The target was a GCN5 family acetyltransferase from Actinomycetes.

Target sequence: MKLTPCDWSDPDAVALRAAQRVDIEARYGTPDSEPGPAPTADDITAFFLLRDGDEAVACGGLRAIDATSGEIKRMFVPTEHRGRGFSRIVLNGLEKHARSLGWNRLLLETGDRQPEAVGLYESAGYRRIPSFGHYAGSDLSLCFAKDL

Starting minibinder sequence: MSEEERLREMGAEAERILDRYPSPDAHLFYLFALYAAIAVRRGSEEAYRKALEYYERMREEEARR

Backbone model:
Amino acid sequence: MKLTPCDWSDPDAVALRAAQRVDIEARYGTPDSEPGPAPTADDITAFFLLRDGDEAVACGGLRAIDATSGEIKRMFVPTEHRGRGFSRIVLNGLEKHARSLGWNRLLLETGDRQPEAVGLYESAGYRRIPSFGHYAGSDLSLCFAKDL
Amino acid sequence: MSEEERLREMGAEAERILDRYPSPDAHLFYLFALYAAIAVRRGSEEAYRKALEYYERMREEEARR
Repeated sequence: MKLTPCDWSDPDAVALRAAQRVDIEARYGTPDSEPGPAPTADDITAFFLLRDGDEAVACGGLRAIDATSGEIKRMFVPTEHRGRGFSRIVLNGLEKHARSLGWNRLLLETGDRQPEAVGLYESAGYRRIPSFGHYAGSDLSLCFAKDL
Repeated sequence: MSEEERLREMGAEAERILDRYPSPDAHLFYLFALYAAIAVRRGSEEAYRKALEYYERMREEEARR
């Protein structure tokens, strides 16, 4: 297992983000997964792939909110790879990278039909917070934060 | 421009299409992205042609809007 940074445009990264849209569509009936602006290559601070040999099996990224805090975006493990601790490996790597950037807080949003995501973040020490930023006013959004 | 560079540009445009015109058919984007990743990883000409086919179907869908 190796977690490495990658370009937003890496074809394996694009494939994992595309698989995430299919998963969101299956859960909610639409691939539209968020109320705010989708992350882009220009505003993503870092993106990571977890590889098992040549296979990309998980991903996640970071977007800066301000000088000391950031948001986790596009955290995803395909269904066939779940239950193997991959999301925790990615989350730990994102936290390490966030600390190396001088950030002291990570925030995130997830949907209410993603109980495995909720379980991951709670077990990793994230706590519920009021909806923030573009997620304010969304009934489907669950927001979490952790002090690093 | 190399095949990998073309696939990366197509991936960026495909993702912008989905971001701007959300569609119930995210499967075209997924099939494009799957074959694009295979084409780059293995140098497969067949995967490249499949990626191009799905990309063109996405562009046709966009053009009808």

Nothing was tested experimentally, and all structures and effects on binding are model predictions.

## Mutant 1: H27K

H27K, in the binder's second helix, ranked better than the starting design. The histidine had packed against target V22, which the lysine only grazed, while binder P22 gained contact with target D32. Lysine may have suited the negative charge of nearby target E25, but its direct contacts did not explain the gain. This mutant became the reference, the best design so far and the basis for further mutations.

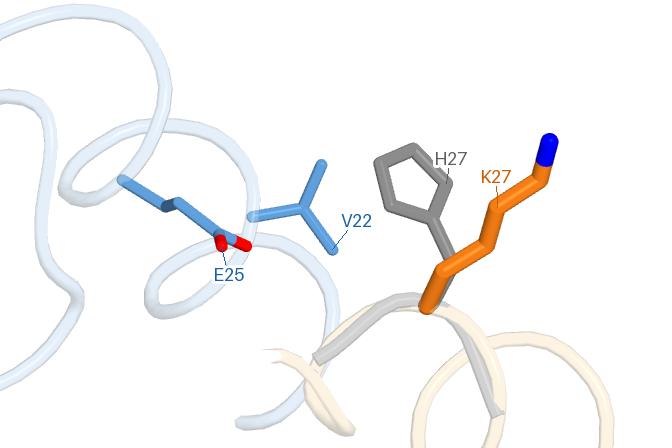
H27K beside target V22 and E25, with the old side chain in gray, the new one in orange and target residues in blue. Each close-up shows one of several predicted models, with close polar atoms joined by dashes; the text goes by what most predictions agree on, which may be fewer bonds.

## Mutant 2: R41N

R41N was predicted to weaken binding sharply. The arginine, in the binder's second helix, had formed a salt bridge with target D12, and the mutant could not be placed reliably on the target. Asparagine is shorter and neutral, so it probably could not replace that pairing.

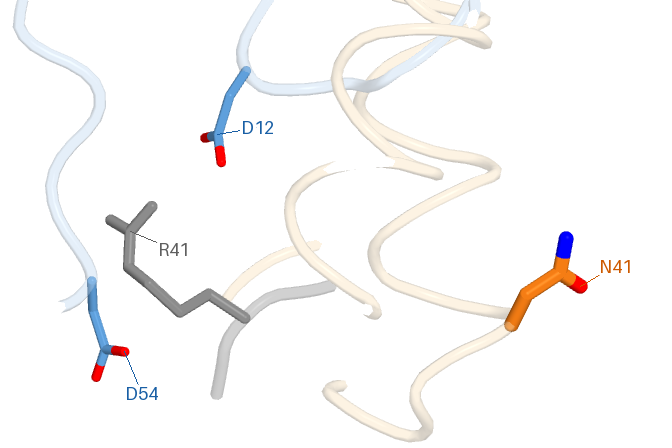
R41N, overlaid on the reference pose, with target D12 and D54.

## Mutant 3: D19E

With D19E in the first helix, the binder ranked far worse. The aspartate had formed a salt bridge with target R21 and rested against target A38. Glutamate held no consistent contact, although binder R41 gained one with target D54. Since the charge was unchanged, the extra methylene probably put the carboxylate out of position.

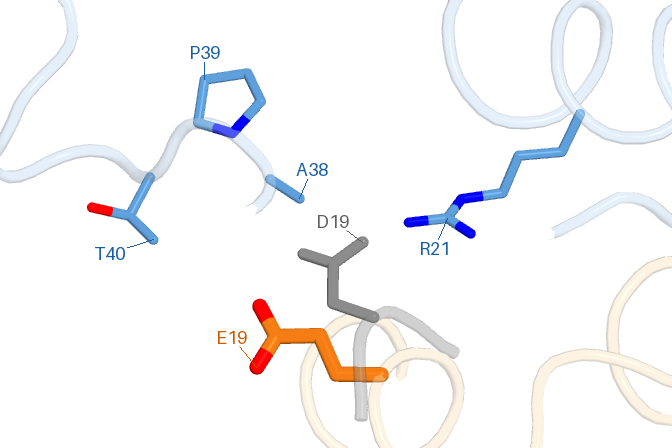
D19E with target R21, A38, P39 and T40.

## Mutant 4: E15L

E15L ranked far below the reference. In the binder's first helix, E15 had lain against target R17 and formed a salt bridge with it. The leucine mutant had no dependable binding mode, suggesting that nonpolar contact could not substitute for the acid.

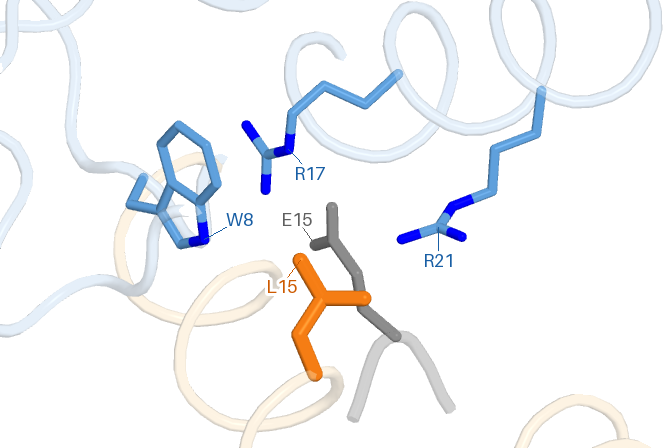
E15L, overlaid on the reference pose, with target W8, R17 and R21.

## Mutant 5: L18W, P24N, Y30M, A37I

Together, L18W, P24N, Y30M and A37I were predicted to weaken binding greatly. Binder L18 had packed against target R21, and P24, in the connecting loop, had brushed target E25. In the second helix, Y30 had covered target A18, A19 and V22, while A37 had met target P11. The mutant's placement was uncertain. Losing the broad tyrosine ring or crowding P11 with isoleucine could have contributed, but no mutation could be singled out.

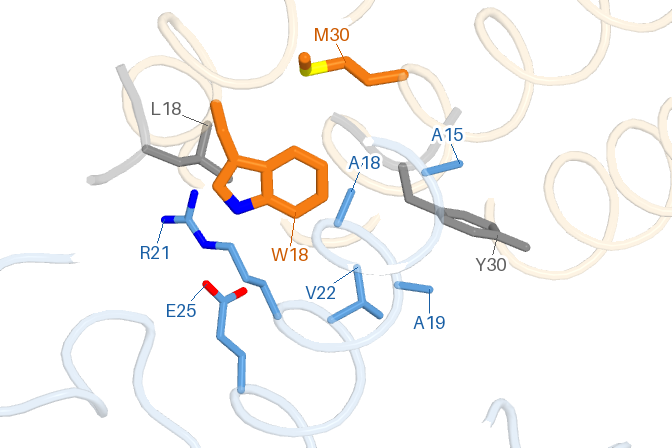
L18W and Y30M with target A18, A19, R21 and V22.

## Mutant 6: F29N

F29N led to a far worse ranking. From the binder's second helix, the phenylalanine had packed against V14, A18 and R21 on a target helix. No convincing complex was predicted with asparagine, which was probably too small and polar to cover this largely hydrophobic surface.

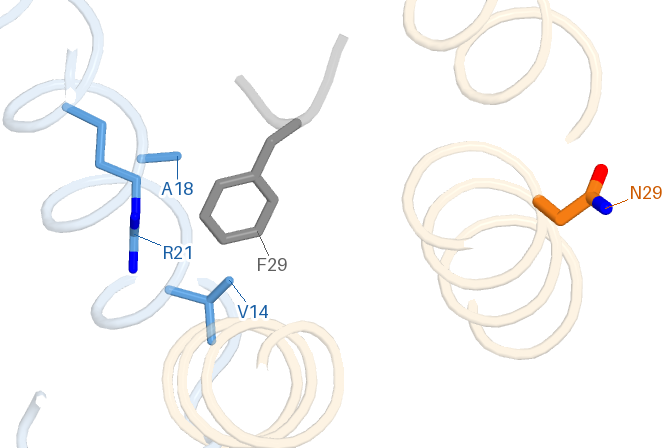
F29N, overlaid on the reference pose, with target V14, A18 and R21.

## Mutant 7: R8Y

Predicted binding was much weaker with R8Y. The arginine, in the binder's first helix, had formed a salt bridge with target D7 and had both packed against and hydrogen-bonded to target S9. The mutant lacked a well-defined position on the target. Tyrosine can donate a hydrogen bond, but presumably could not reproduce arginine's charge and flexible reach.

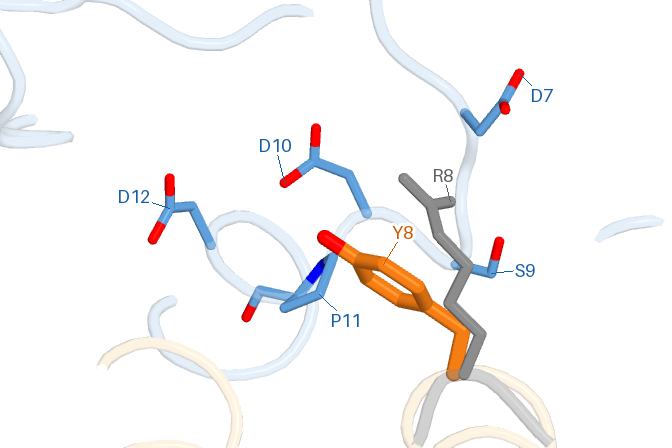
R8Y, overlaid on the reference pose, with target D7, S9 and P11.

## Mutant 8: R8K

R8K also ranked far worse. Lysine retained the positive charge that had paired with target D7, yet the complex could not be modelled with confidence. Charge alone thus seemed insufficient. Arginine's flat guanidinium group, which offers hydrogen bonds in several directions, may have been needed beside target D7 and S9.

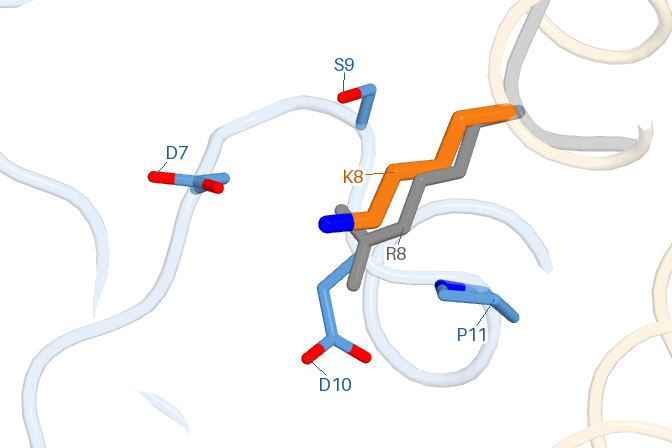
R8K with target D7, S9, D10 and P11.

## Mutant 9: R8T

R8T was predicted to weaken binding substantially, and no reliable arrangement of the two proteins emerged. Threonine is short, branched and uncharged, so its hydroxyl was probably a poor substitute for an arginine that had reached target D7 and S9.

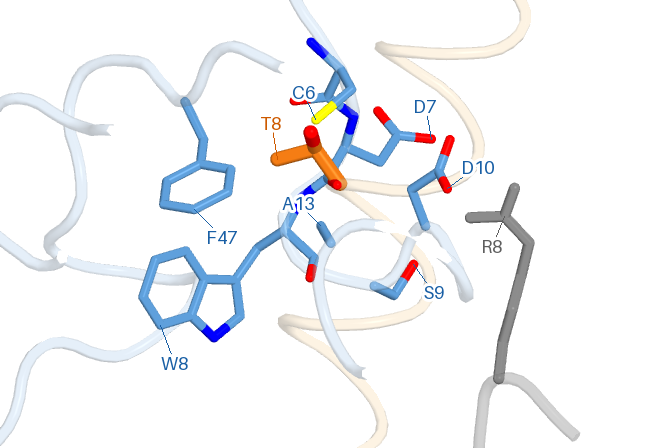
R8T, overlaid on the reference pose, with target D7, W8, S9 and D10.

## Mutant 10: F29H

The F29H mutant fell far below the reference in rank. Its docking was uncertain, whereas phenylalanine had sat against target V14, A18 and R21. Histidine kept an aromatic ring, but a smaller and more polar one. Together with F29N, this suggested that the site needed hydrophobic bulk.

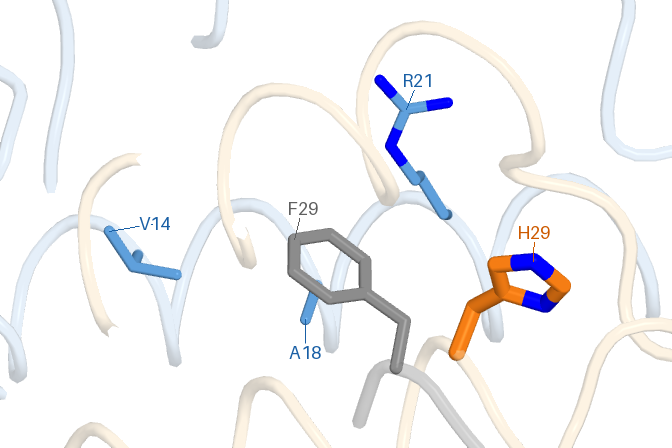
F29H, overlaid on the reference pose, with target V14, A18 and R21.

## Mutant 11: E15M

For E15M, the prediction was much weaker binding, without a trustworthy model of the complex. Methionine is unbranched and flexible but cannot form the glutamate's salt bridge with target R17. As with leucine, the missing negative charge was the likely cause.

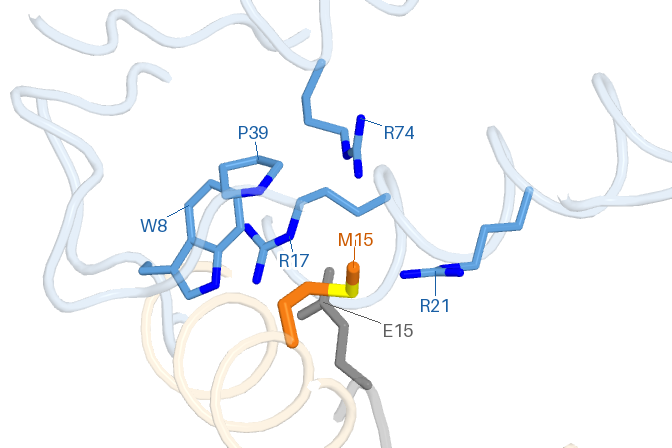
E15M, overlaid on the reference pose, with target W8, R17 and R21.

## Mutant 12: L18F

L18F, in the binder's first helix, was predicted to strengthen binding. Leucine had packed against target R21, and phenylalanine kept that contact while also reaching target P31. Aromatic rings lie favorably against both arginine and proline, which may have outweighed the loss of binder R8's hydrogen bond to target S9 and of binder F29's contact with target R21. The mutant became the reference, carrying K27 and F18.

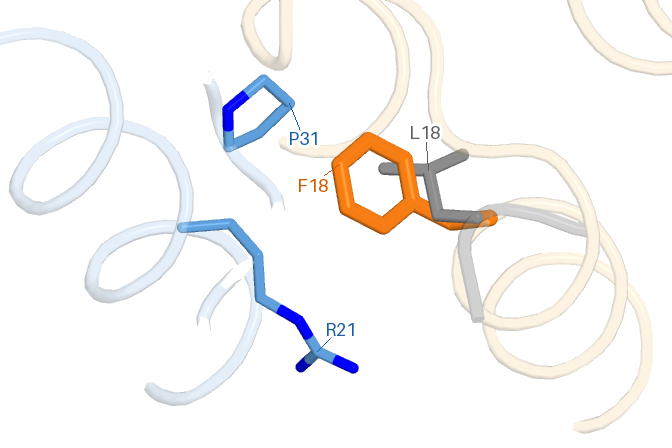
L18F with target R21 and P31.

## Mutant 13: A37S

A37S ranked far worse than the new reference. The alanine, in the binder's second helix, had packed against target P11, and the serine mutant could not be positioned with any certainty. A hydroxyl may have been unfavorable against the nonpolar proline ring, and serine also supports helices less well than alanine.

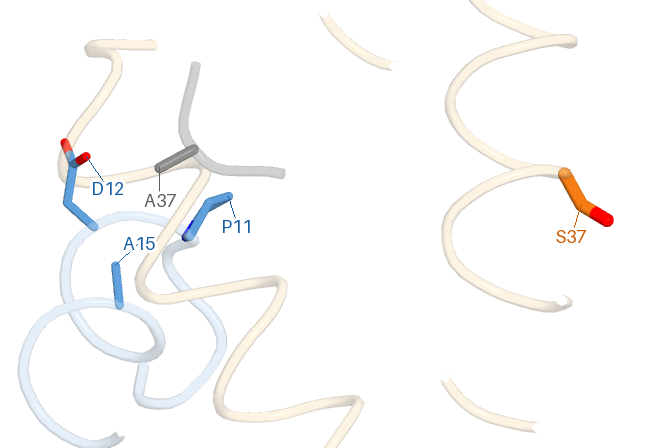
A37S, overlaid on the reference pose, with target P11, D12 and A15.

## Mutant 14: F18W

F18W left the ranking essentially unchanged. Tryptophan packed against target R21 and P31 as phenylalanine had, and binder F29 regained contact with target R21. The site appeared to accept either ring, making tryptophan alone an unlikely explanation for mutant 5. The reference retained F18.

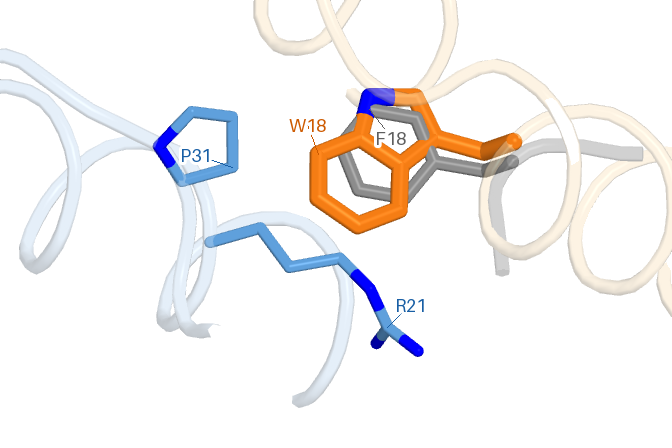
F18W with target R21 and P31.

## Mutant 15: R8S

A large loss of binding was predicted for R8S, with no clear placement on the target. In this reference, binder R8 had only packed against target P11. Serine was probably too short to do the same, although that contact hardly explained so large an effect. The earlier mutations at this position likewise pointed to a specific preference for arginine.

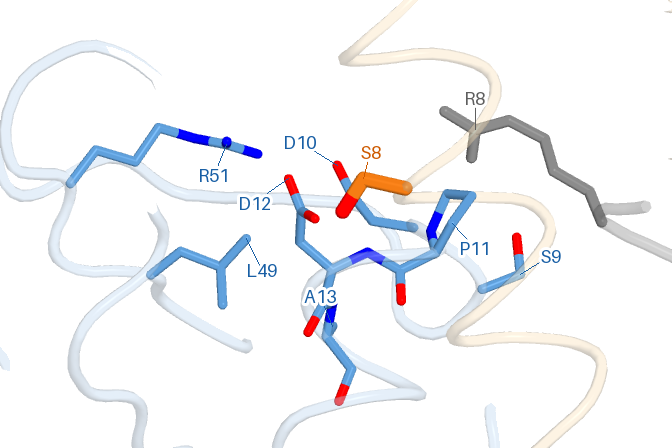
R8S, overlaid on the reference pose, with target S9, D10, P11 and D12.

## Mutant 16: E3R, R16E, A26P, K27H

The combination of E3R, R16E, A26P and K27H ranked better. Binder positions 3 and 16, in the first helix, had no sustained target contact before or after. At the start of the second helix, where proline is often well tolerated, P26 kept alanine's contacts with target R21, V22 and P31 and added target E25. The restored H27 packed against target V22, whereas lysine had only skimmed V22 and E25.

Binder R8 recovered its hydrogen bond to target S9, and binder F29 its contact with target R21. Closer packing around positions 26 and 27 may have helped, but the mutations were not tested separately in this background. All four were carried into the reference.

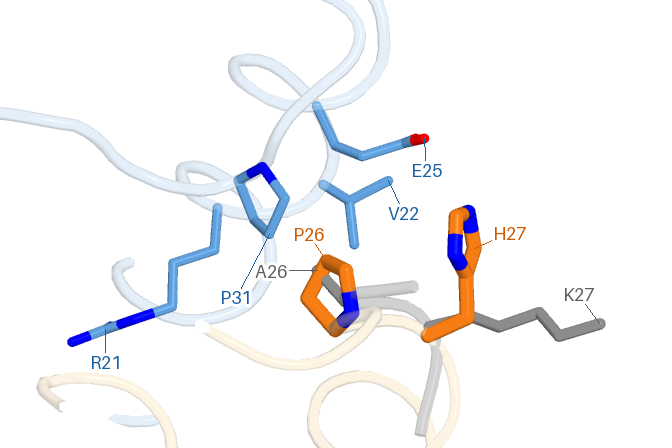
A26P and K27H with target R21, V22, E25 and P31.

## Mutant 17: E15R

E15R was predicted to weaken binding severely. In this reference, binder E15 had formed salt bridges with target R17 and R21 and packed against the latter. The mutant yielded no credible complex, probably because it removed those pairings and set a positive charge beside the target's arginines.

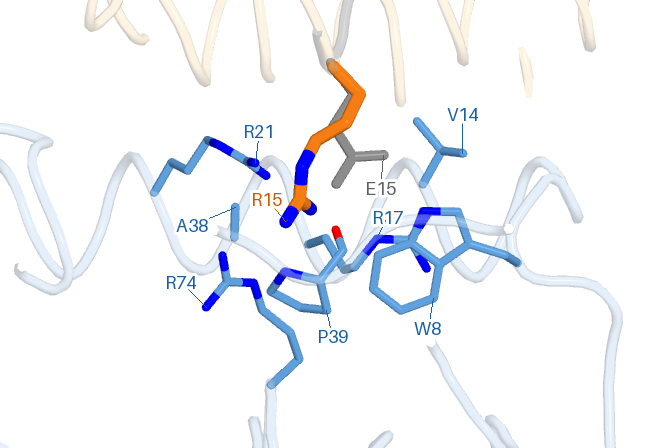
E15R, overlaid on the reference pose, with target R17 and R21.

## Mutant 18: R8E, E15R, Y21D, V40I

Combining R8E, E15R, Y21D and V40I gave a far worse ranking and an unresolved binding mode. R8E put an acid where arginine had engaged target D7, S9 and P11, while E15R again opposed target R17 and R21. In the binder's loop, Y21D replaced a ring lying against target D32 with a potentially repelling charge. In the second helix, V40I enlarged a side chain that had met target P11. E15R alone had already caused a large predicted loss, so the effects of the others remained unknown.

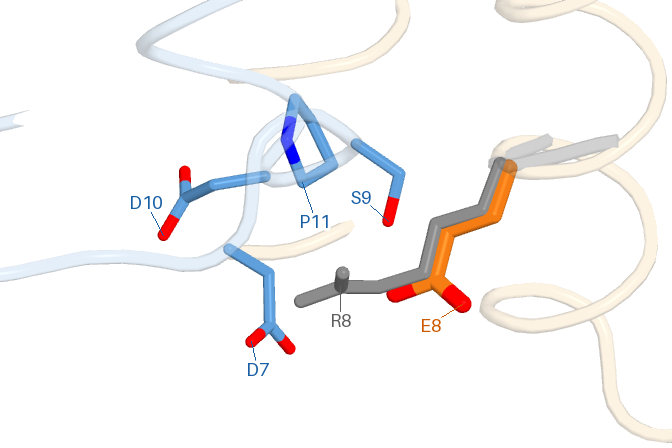
R8E, overlaid on the reference pose, with target D7, S9, D10 and P11.

## Final design and target preferences

Mutant 16 was the best design overall, ranking far better than the start with a confidently predicted interface. Its net mutations were E3R, R16E, L18F and A26P.

Final sequence: MSREERLREMGAEAEEIFDRYPSPDPHLFYLFALYAAIAVRRGSEEAYRKALEYYERMREEEARR

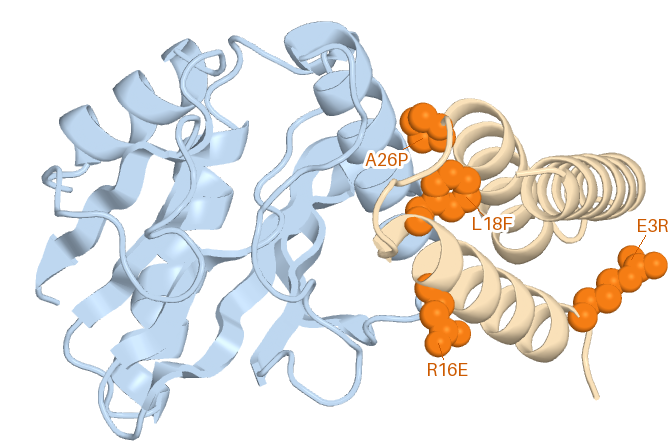
The final complex, with the target in pale blue, the binder in pale orange and side chains differing from the start as orange spheres.

The predictions favored nonpolar packing along the target helix spanning P11 to V22. Binder F29 covered target V14, A18 and R21, and a small, nonpolar A37 met target P11 and D12. Binder Y30, A33 and V40 completed this surface, though none was varied alone. An aromatic residue at binder position 18 suited target R21, with phenylalanine and tryptophan ranking alike. Binder P26 and H27 packed around target V22, but their individual value was uncertain.

Around this surface, the predictions favored particular charged side chains: binder R8 facing target D7 and S9, R41 facing target D12, E15 facing target R17 and R21, and D19 facing target R21. They disfavored neutral or positive residues at binder position 15, asparagine at 41, and polar replacements at 29 or 37. Even the charge-preserving R8K and D19E ranked far worse, suggesting that this target required the appropriate length and shape as well as complementary charge.